The target is a universal stress protein family protein from Micromonospora peucetia, possibly a single domain of it: MTVLLGYVPSALGEAALRAVVEQARFRDEPVLVVNTSRGDAYADPRFAQESDLARVVRELTAEGIPHAIRQLMRGRDAAEEITEIVEAEEISLVVIGSRHRR

The starting binder is a nanobody, numbered sequentially along its chain: QVQLVESVGGLVQPGDSLRLSCAASGPTVFINVMAWFRQVPGKEREFVSHISYDGRTNYADSVEGRFTISRDSAKRTVYLQMNTLAPEDTAAYYCAAGLWGPLNVRDPSNMDSWGQGTLVTVSS

All structures and mutation outcomes here come from computer prediction, not from measurement.

The first round makes V29->A + F30->L in the binder's CDR1. V29 grazes the target's Q71, while F30 rests against L53 and V57 on a target helix and I69 on a strand. Is the predicted effect on affinity enhancing, neutral or detrimental? Strongly detrimental. The variant cannot be placed reliably on the target. Both side chains shrink, probably costing hydrophobic contact, though their shares cannot be separated. The starting sequence remains the working design.

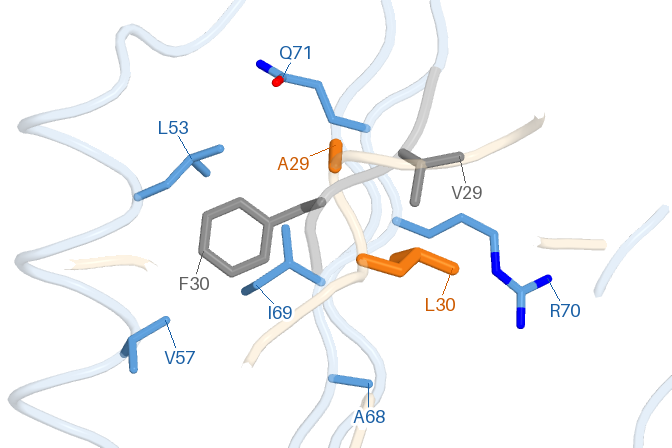
V29->A + F30->L, overlaid on the earlier pose near the target's L53, V57 and I69, with old side chains gray, new ones orange and target residues blue. Here and below, any dashes link polar atoms that lie close in one sampled model; the description keeps to bonds found in a majority of the models.

In CDR3, L99->V shortens a residue that lightly touches the target's H67, A68 and I69. Where is the variant predicted to land relative to the working design? On par. Valine makes the same glancing contacts, so leucine's extra length seems to add little. L99 stays.

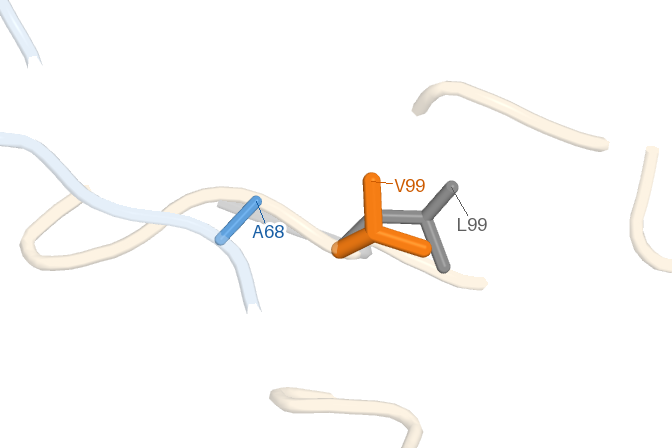
L99->V beside the target's A68.

Next comes T28->V + W100->Q. In CDR1, T28 lies against the target's Q71; in CDR3, W100 covers its P30, V31, P66, H67 and A68. Could you tell me whether predicted affinity is lost or gained? It is lost, and no dependable binding mode emerges. Flexible, polar glutamine is probably a poor substitute for a broad ring on this largely nonpolar patch, although T28->V may contribute.

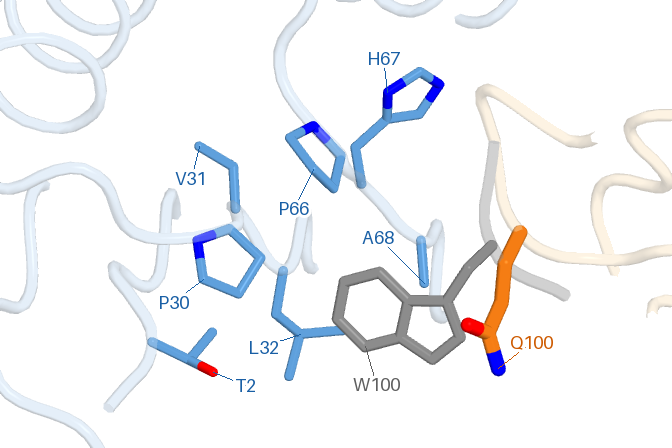
W100->Q with the target's P30, V31, P66, H67 and A68.

Say we engineer P27->I + N32->M into CDR1, where P27 meets the target's R74 and N32 skims its V57 and H67. Gain, loss or no real change in predicted binding? Gain. I27 only brushes the target's Q71, but M32 settles against V57 and H67. A longer, nonpolar side chain plausibly fills the space between helix and strand better, though neither mutation is tried alone. Both enter the working design.

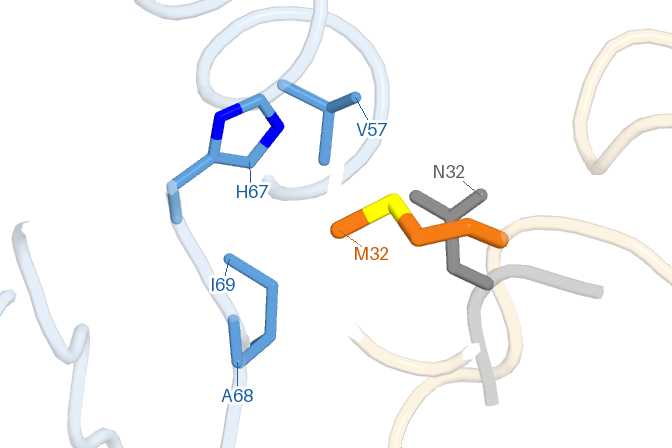
N32->M with the target's V57, H67 and I69.

Y53->F + D54->R alters CDR2, where Y53 leans on the target helix at A54 and V57 and D54 has no consistent contact. Is this worth synthesizing for tighter binding? No, it is predicted to bind much worse, and its placement is uncertain. Losing the hydroxyl could matter, as could putting a positive charge near the target's R58, but this pair cannot distinguish them.

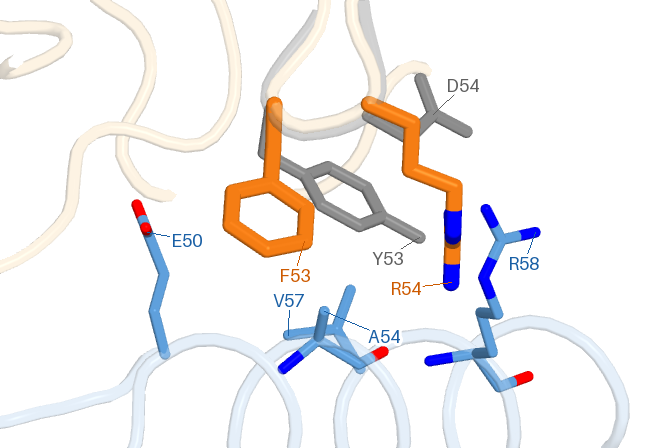
Y53->F + D54->R, overlaid on the earlier pose near the target's A54, V57 and R58.

F30->Y adds a hydroxyl to the binder ring that contacts the target's L53, V57 and I69, at a position whose backbone hydrogen-bonds to that of I69. Would you class the predicted effect as enhancing, neutral or detrimental? Enhancing. Y30 keeps all of this, and also touches and hydrogen-bonds to the target's E50. Tyrosine appears to suit a hydrophobic site with a carboxylate at its rim, and it joins the working design.

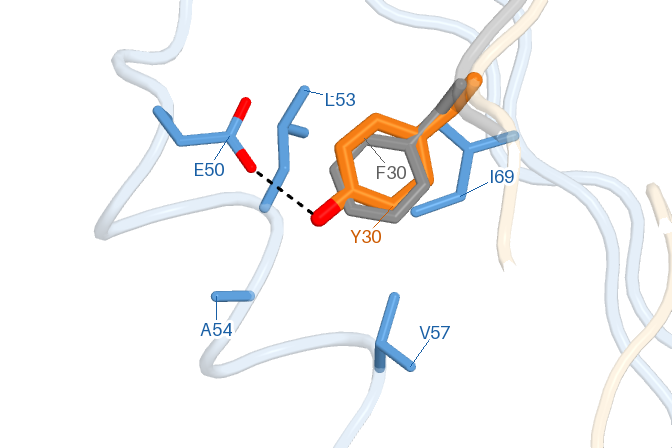
F30->Y with the target's E50, L53, V57 and I69.

Y30->L replaces that ring, which spans the target's E50, L53, V57 and I69, with a branched aliphatic group. Does the prediction put it above, below or level with the working design? Far below. L30 retains its contact and backbone bond with the target's I69 but lets go of the helix. Hydrophobicity alone seems insufficient: the position apparently needs an aromatic ring's reach.

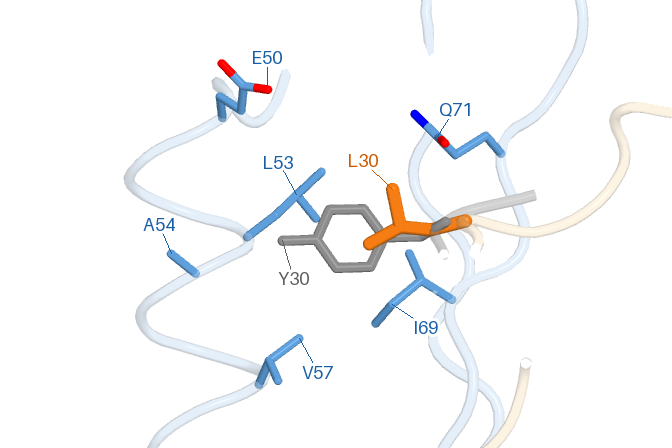
Y30->L with the target's E50, L53, V57 and I69.

Consider Y53->P + G101->N. The binder's Y53 now contacts the target's A54, V57 and R58, and G101 in CDR3 hydrogen-bonds through its backbone to the target's H67. Please tell me, does predicted affinity rise or fall? It falls sharply, leaving no trustworthy pose. Proline removes the ring and constrains CDR2, while asparagine may disturb a backbone shape that glycine adopts easily. Either could be responsible.

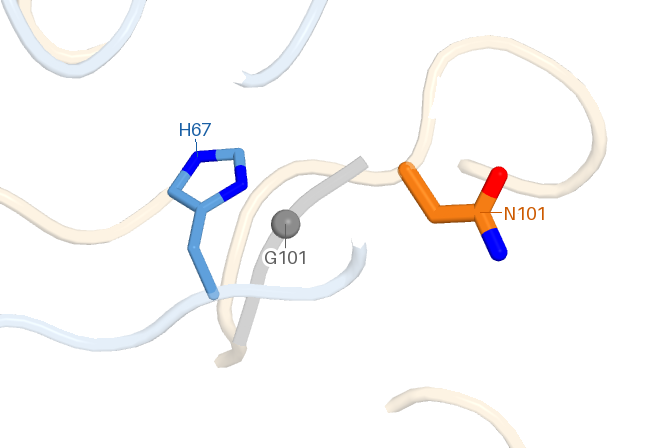
G101->N, overlaid on the earlier pose beside the target's H67.

Suppose we make V29->L + Y53->D in the binder. V29 just reaches the target's I69, and Y53 lies along A54, V57 and R58. Should we expect a gain, a loss or no real change in binding? A large loss, with no convincing docked arrangement. A short, charged aspartate is probably ill suited to the target's nonpolar A54 and V57, though the leucine's part is unknown.

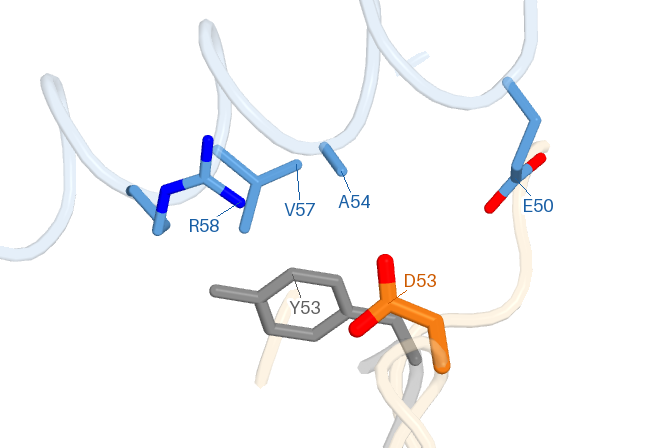
Y53->D, overlaid on the earlier pose near the target's A54, V57 and R58.

Y53->I + L99->Q changes the same helix-facing binder tyrosine and a leucine that skims the target's H67 and A68. Would it be worth making for tighter binding? No, predicted binding is far weaker. I53 hardly reaches the target's V57, and Q99 only brushes the strand from H67 to R70. The binder's Y30 also loses packing against the target's E50 and V57, and T28 its backbone bond with Q71. The tyrosine may therefore help seat CDR1, though Q99 could share the blame.

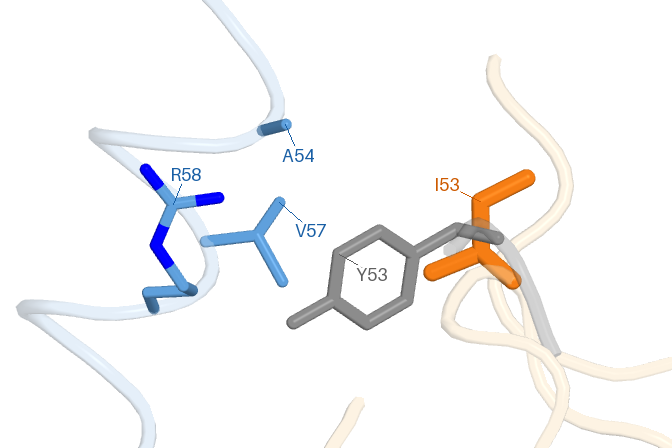
Y53->I with the target's A54, V57 and R58.

Y53->I + G101->R again removes the binder ring from the target's A54, V57 and R58, and gives a side chain to the glycine bonded to H67. Is the modelled effect on affinity enhancing, neutral or detrimental? Detrimental. R101 keeps a backbone bond to the target's H67 and lies against V57, T61 and H67, while the binder's W100 and P102 pick up contacts. However, I53 disengages, and CDR1 loses its hydrogen bonds to the target's E50, I69 and Q71. Extra CDR3 contact apparently fails to make up for this.

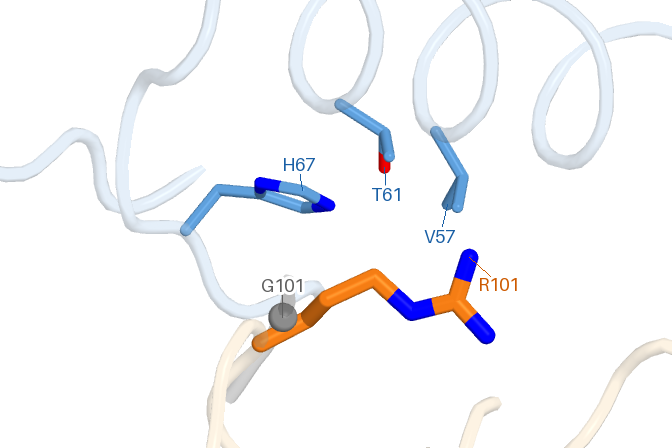
G101->R with the target's V57, T61 and H67.

In V29->P + W100->V, the binder's valine starts at the fringe of the target's I69, and its tryptophan on P30, P66, H67 and A68. Where is this variant expected to stand against the working design? Below it. P29 stays marginal, and V100 merely grazes the target's H67 and A68, although the binder's P102 gains T61. Valine is probably too small for the patch, but the proline's effect is not isolated.

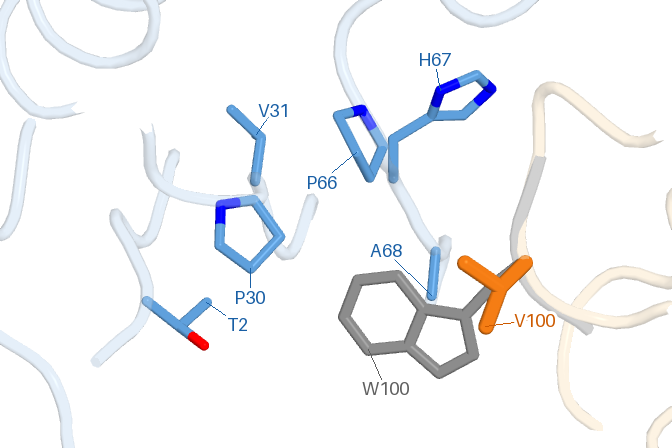
W100->V with the target's P30, P66, H67 and A68.

Take V29->W + G98->Q, where the binder's V29 scarcely touches the target's I69 and G98, in CDR3, makes no lasting contact. I'd be grateful to know: is affinity predicted to go up or down? Up. W29 spreads over the target's L32, A68 and R70. The binder's W100 trades the target's P66 for V31 and L32, and P102 reaches T61. The new ring plausibly covers strand surface that valine left open. Q98 stays clear of the target, but could help indirectly. The working design takes both.

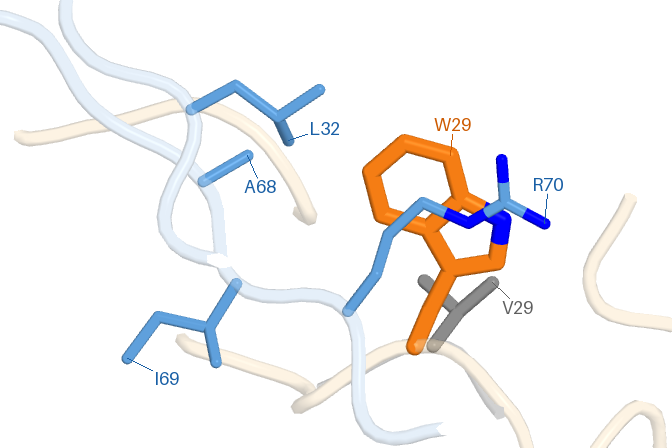
V29->W with the target's L32, A68 and R70.

Say we introduce Y53->F alone, removing just the hydroxyl from the binder ring on the target's A54 and V57. Gain, loss or no real change in modelled binding? Loss. F53 keeps those contacts and adds the target's L53, yet the binder's framework residue K75 loses its packing and salt bridge with the target's E50. The hydroxyl may help position this side of the binder, though the contacts do not show how.

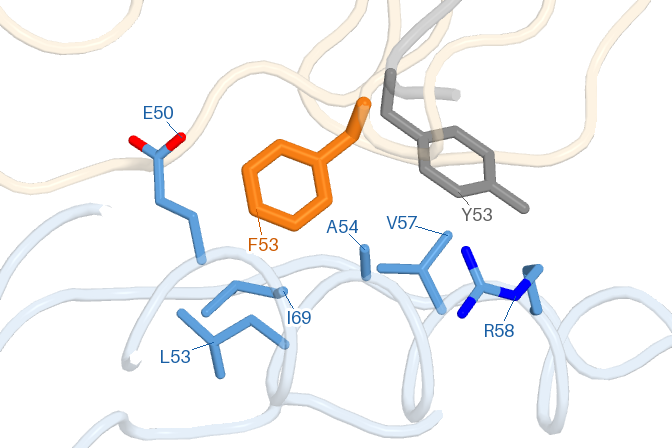
Y53->F with the target's E50, L53, A54 and V57.

W100->F puts a smaller aromatic where the binder covers the target's P30, V31, L32, H67 and A68. Does it merit synthesis if the goal is tighter binding? No, it is predicted to bind far worse. F100 loses the target's V31 and L32, and the binder's M32 slips off V57. This single mutation suggests that the site needs the full breadth of tryptophan's fused rings.

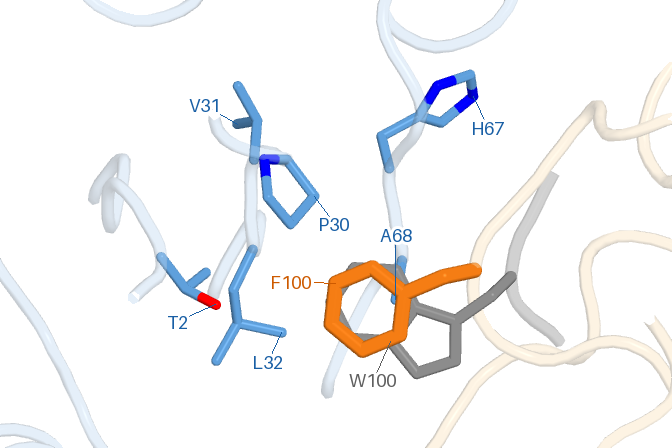
W100->F with the target's P30, V31, L32, H67 and A68.

Y30->S + G101->W shrinks the binder residue bridging the target's E50, L53, V57 and I69 and enlarges the one bonded to H67. How would you classify the predicted effect on affinity? Strongly detrimental, with no reliable pose. Serine has a hydroxyl but lacks tyrosine's reach and hydrophobic face, and tryptophan may crowd the backbone pairing. Their effects cannot be told apart.

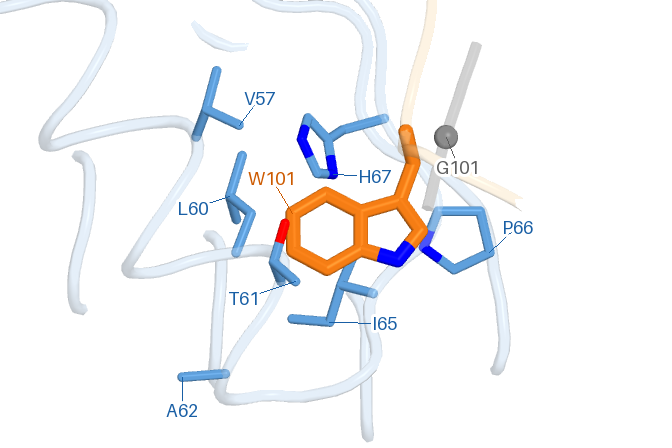
G101->W, overlaid on the earlier pose near the target's V57, T61 and H67.

With Y30->F + Y53->T, both binder tyrosines change: Y30, which hydrogen-bonds to the target's E50, and Y53, which rests on A54 and V57. Where does the prediction place this relative to the working design? Far below it. F30 holds the target's L53, V57 and I69 but not E50, and T53 makes no stable contact. The binder's R71 forms a salt bridge with the target's E50, which apparently cannot offset weakening the grip on the helix at both positions.

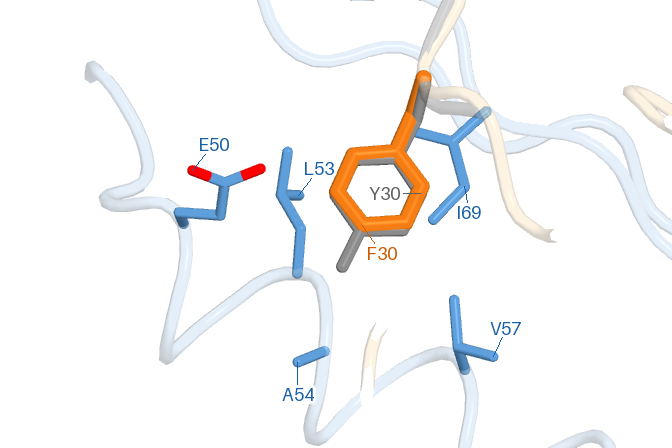
Y30->F with the target's E50, L53, V57 and I69.

L99->Q + P102->Y alters CDR3, where L99 brushes the target's H67 and A68 and P102 sits against T61. Would you tell me whether predicted affinity is gained or lost? Much is lost. Q99 remains peripheral, while Y102 lies on the target's G64, I65 and P66. The binder's Y30 swaps its hydrogen bond from the target's E50 to Q71, and T28 leaves L72, while M32 gains I69 and Y53 gains L53. The binder seems to shift into a poorer fit, perhaps because proline shaped the loop, though glutamine may contribute.

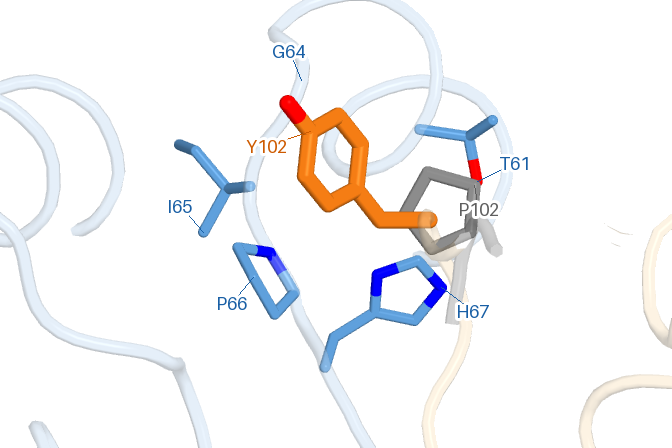
P102->Y with the target's T61, G64, I65 and P66.

Suppose we put M32->R into CDR1, where methionine nestles against the target's V57 and H67. Gain, loss or no real change in expected binding? A large loss, and the variant cannot be positioned with any certainty. Arginine probably brings too much bulk and charge into a partly buried space that accommodates neutral asparagine or methionine.

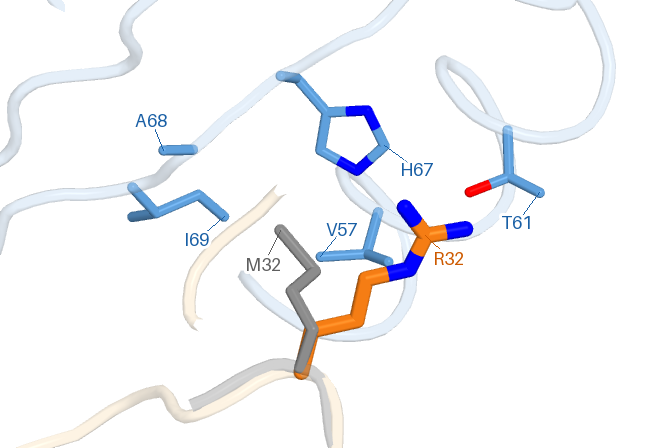
M32->R, overlaid on the earlier pose near the target's V57 and H67.

The best design overall carries P27->I + V29->W + F30->Y + N32->M + G98->Q. It is predicted to bind far better than the start, with a confidently modelled interface: QVQLVESVGGLVQPGDSLRLSCAASGITWYIMVMAWFRQVPGKEREFVSHISYDGRTNYADSVEGRFTISRDSAKRTVYLQMNTLAPEDTAAYYCAAQLWGPLNVRDPSNMDSWGQGTLVTVSS

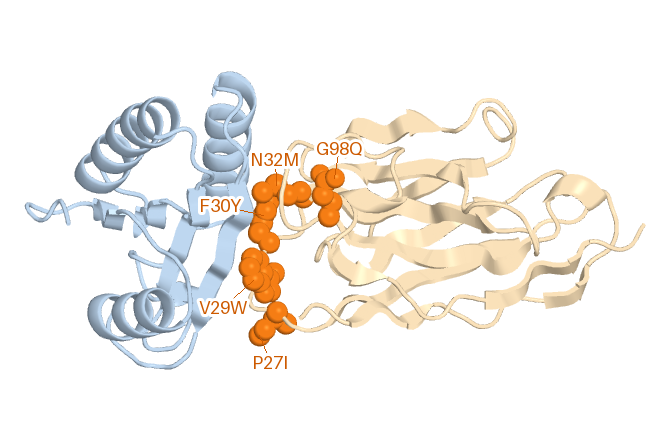
The whole final complex, with the target pale blue, the binder pale orange and the side chains that differ from the start as orange spheres.

The predictions favor a binder that grips this target's helix and neighboring strands together. On the helix side, they favor tyrosine at binder position 30, covering the target's L53, V57 and I69 while hydrogen-bonding to E50, and tyrosine at 53, against A54 and V57. The binder's K75 adds a salt bridge to E50, and its neutral, flexible M32 fits between the target's V57 and H67.

Across the strands, they favor broad rings: the binder's W100 over the target's P30, V31, L32, H67 and A68, and, on evidence from a paired mutation, W29 over L32, A68 and R70. They also favor keeping the backbone hydrogen bonds from binder positions 28, 30 and 101 to the target's Q71, I69 and H67, respectively, with P102 resting on T61.

The changes to avoid, by these predictions, are smaller side chains at binder positions 30, 53 and 100, even phenylalanine, and arginine at 32. Replacing G101 or P102 also looks risky, though each is tested only alongside another mutation.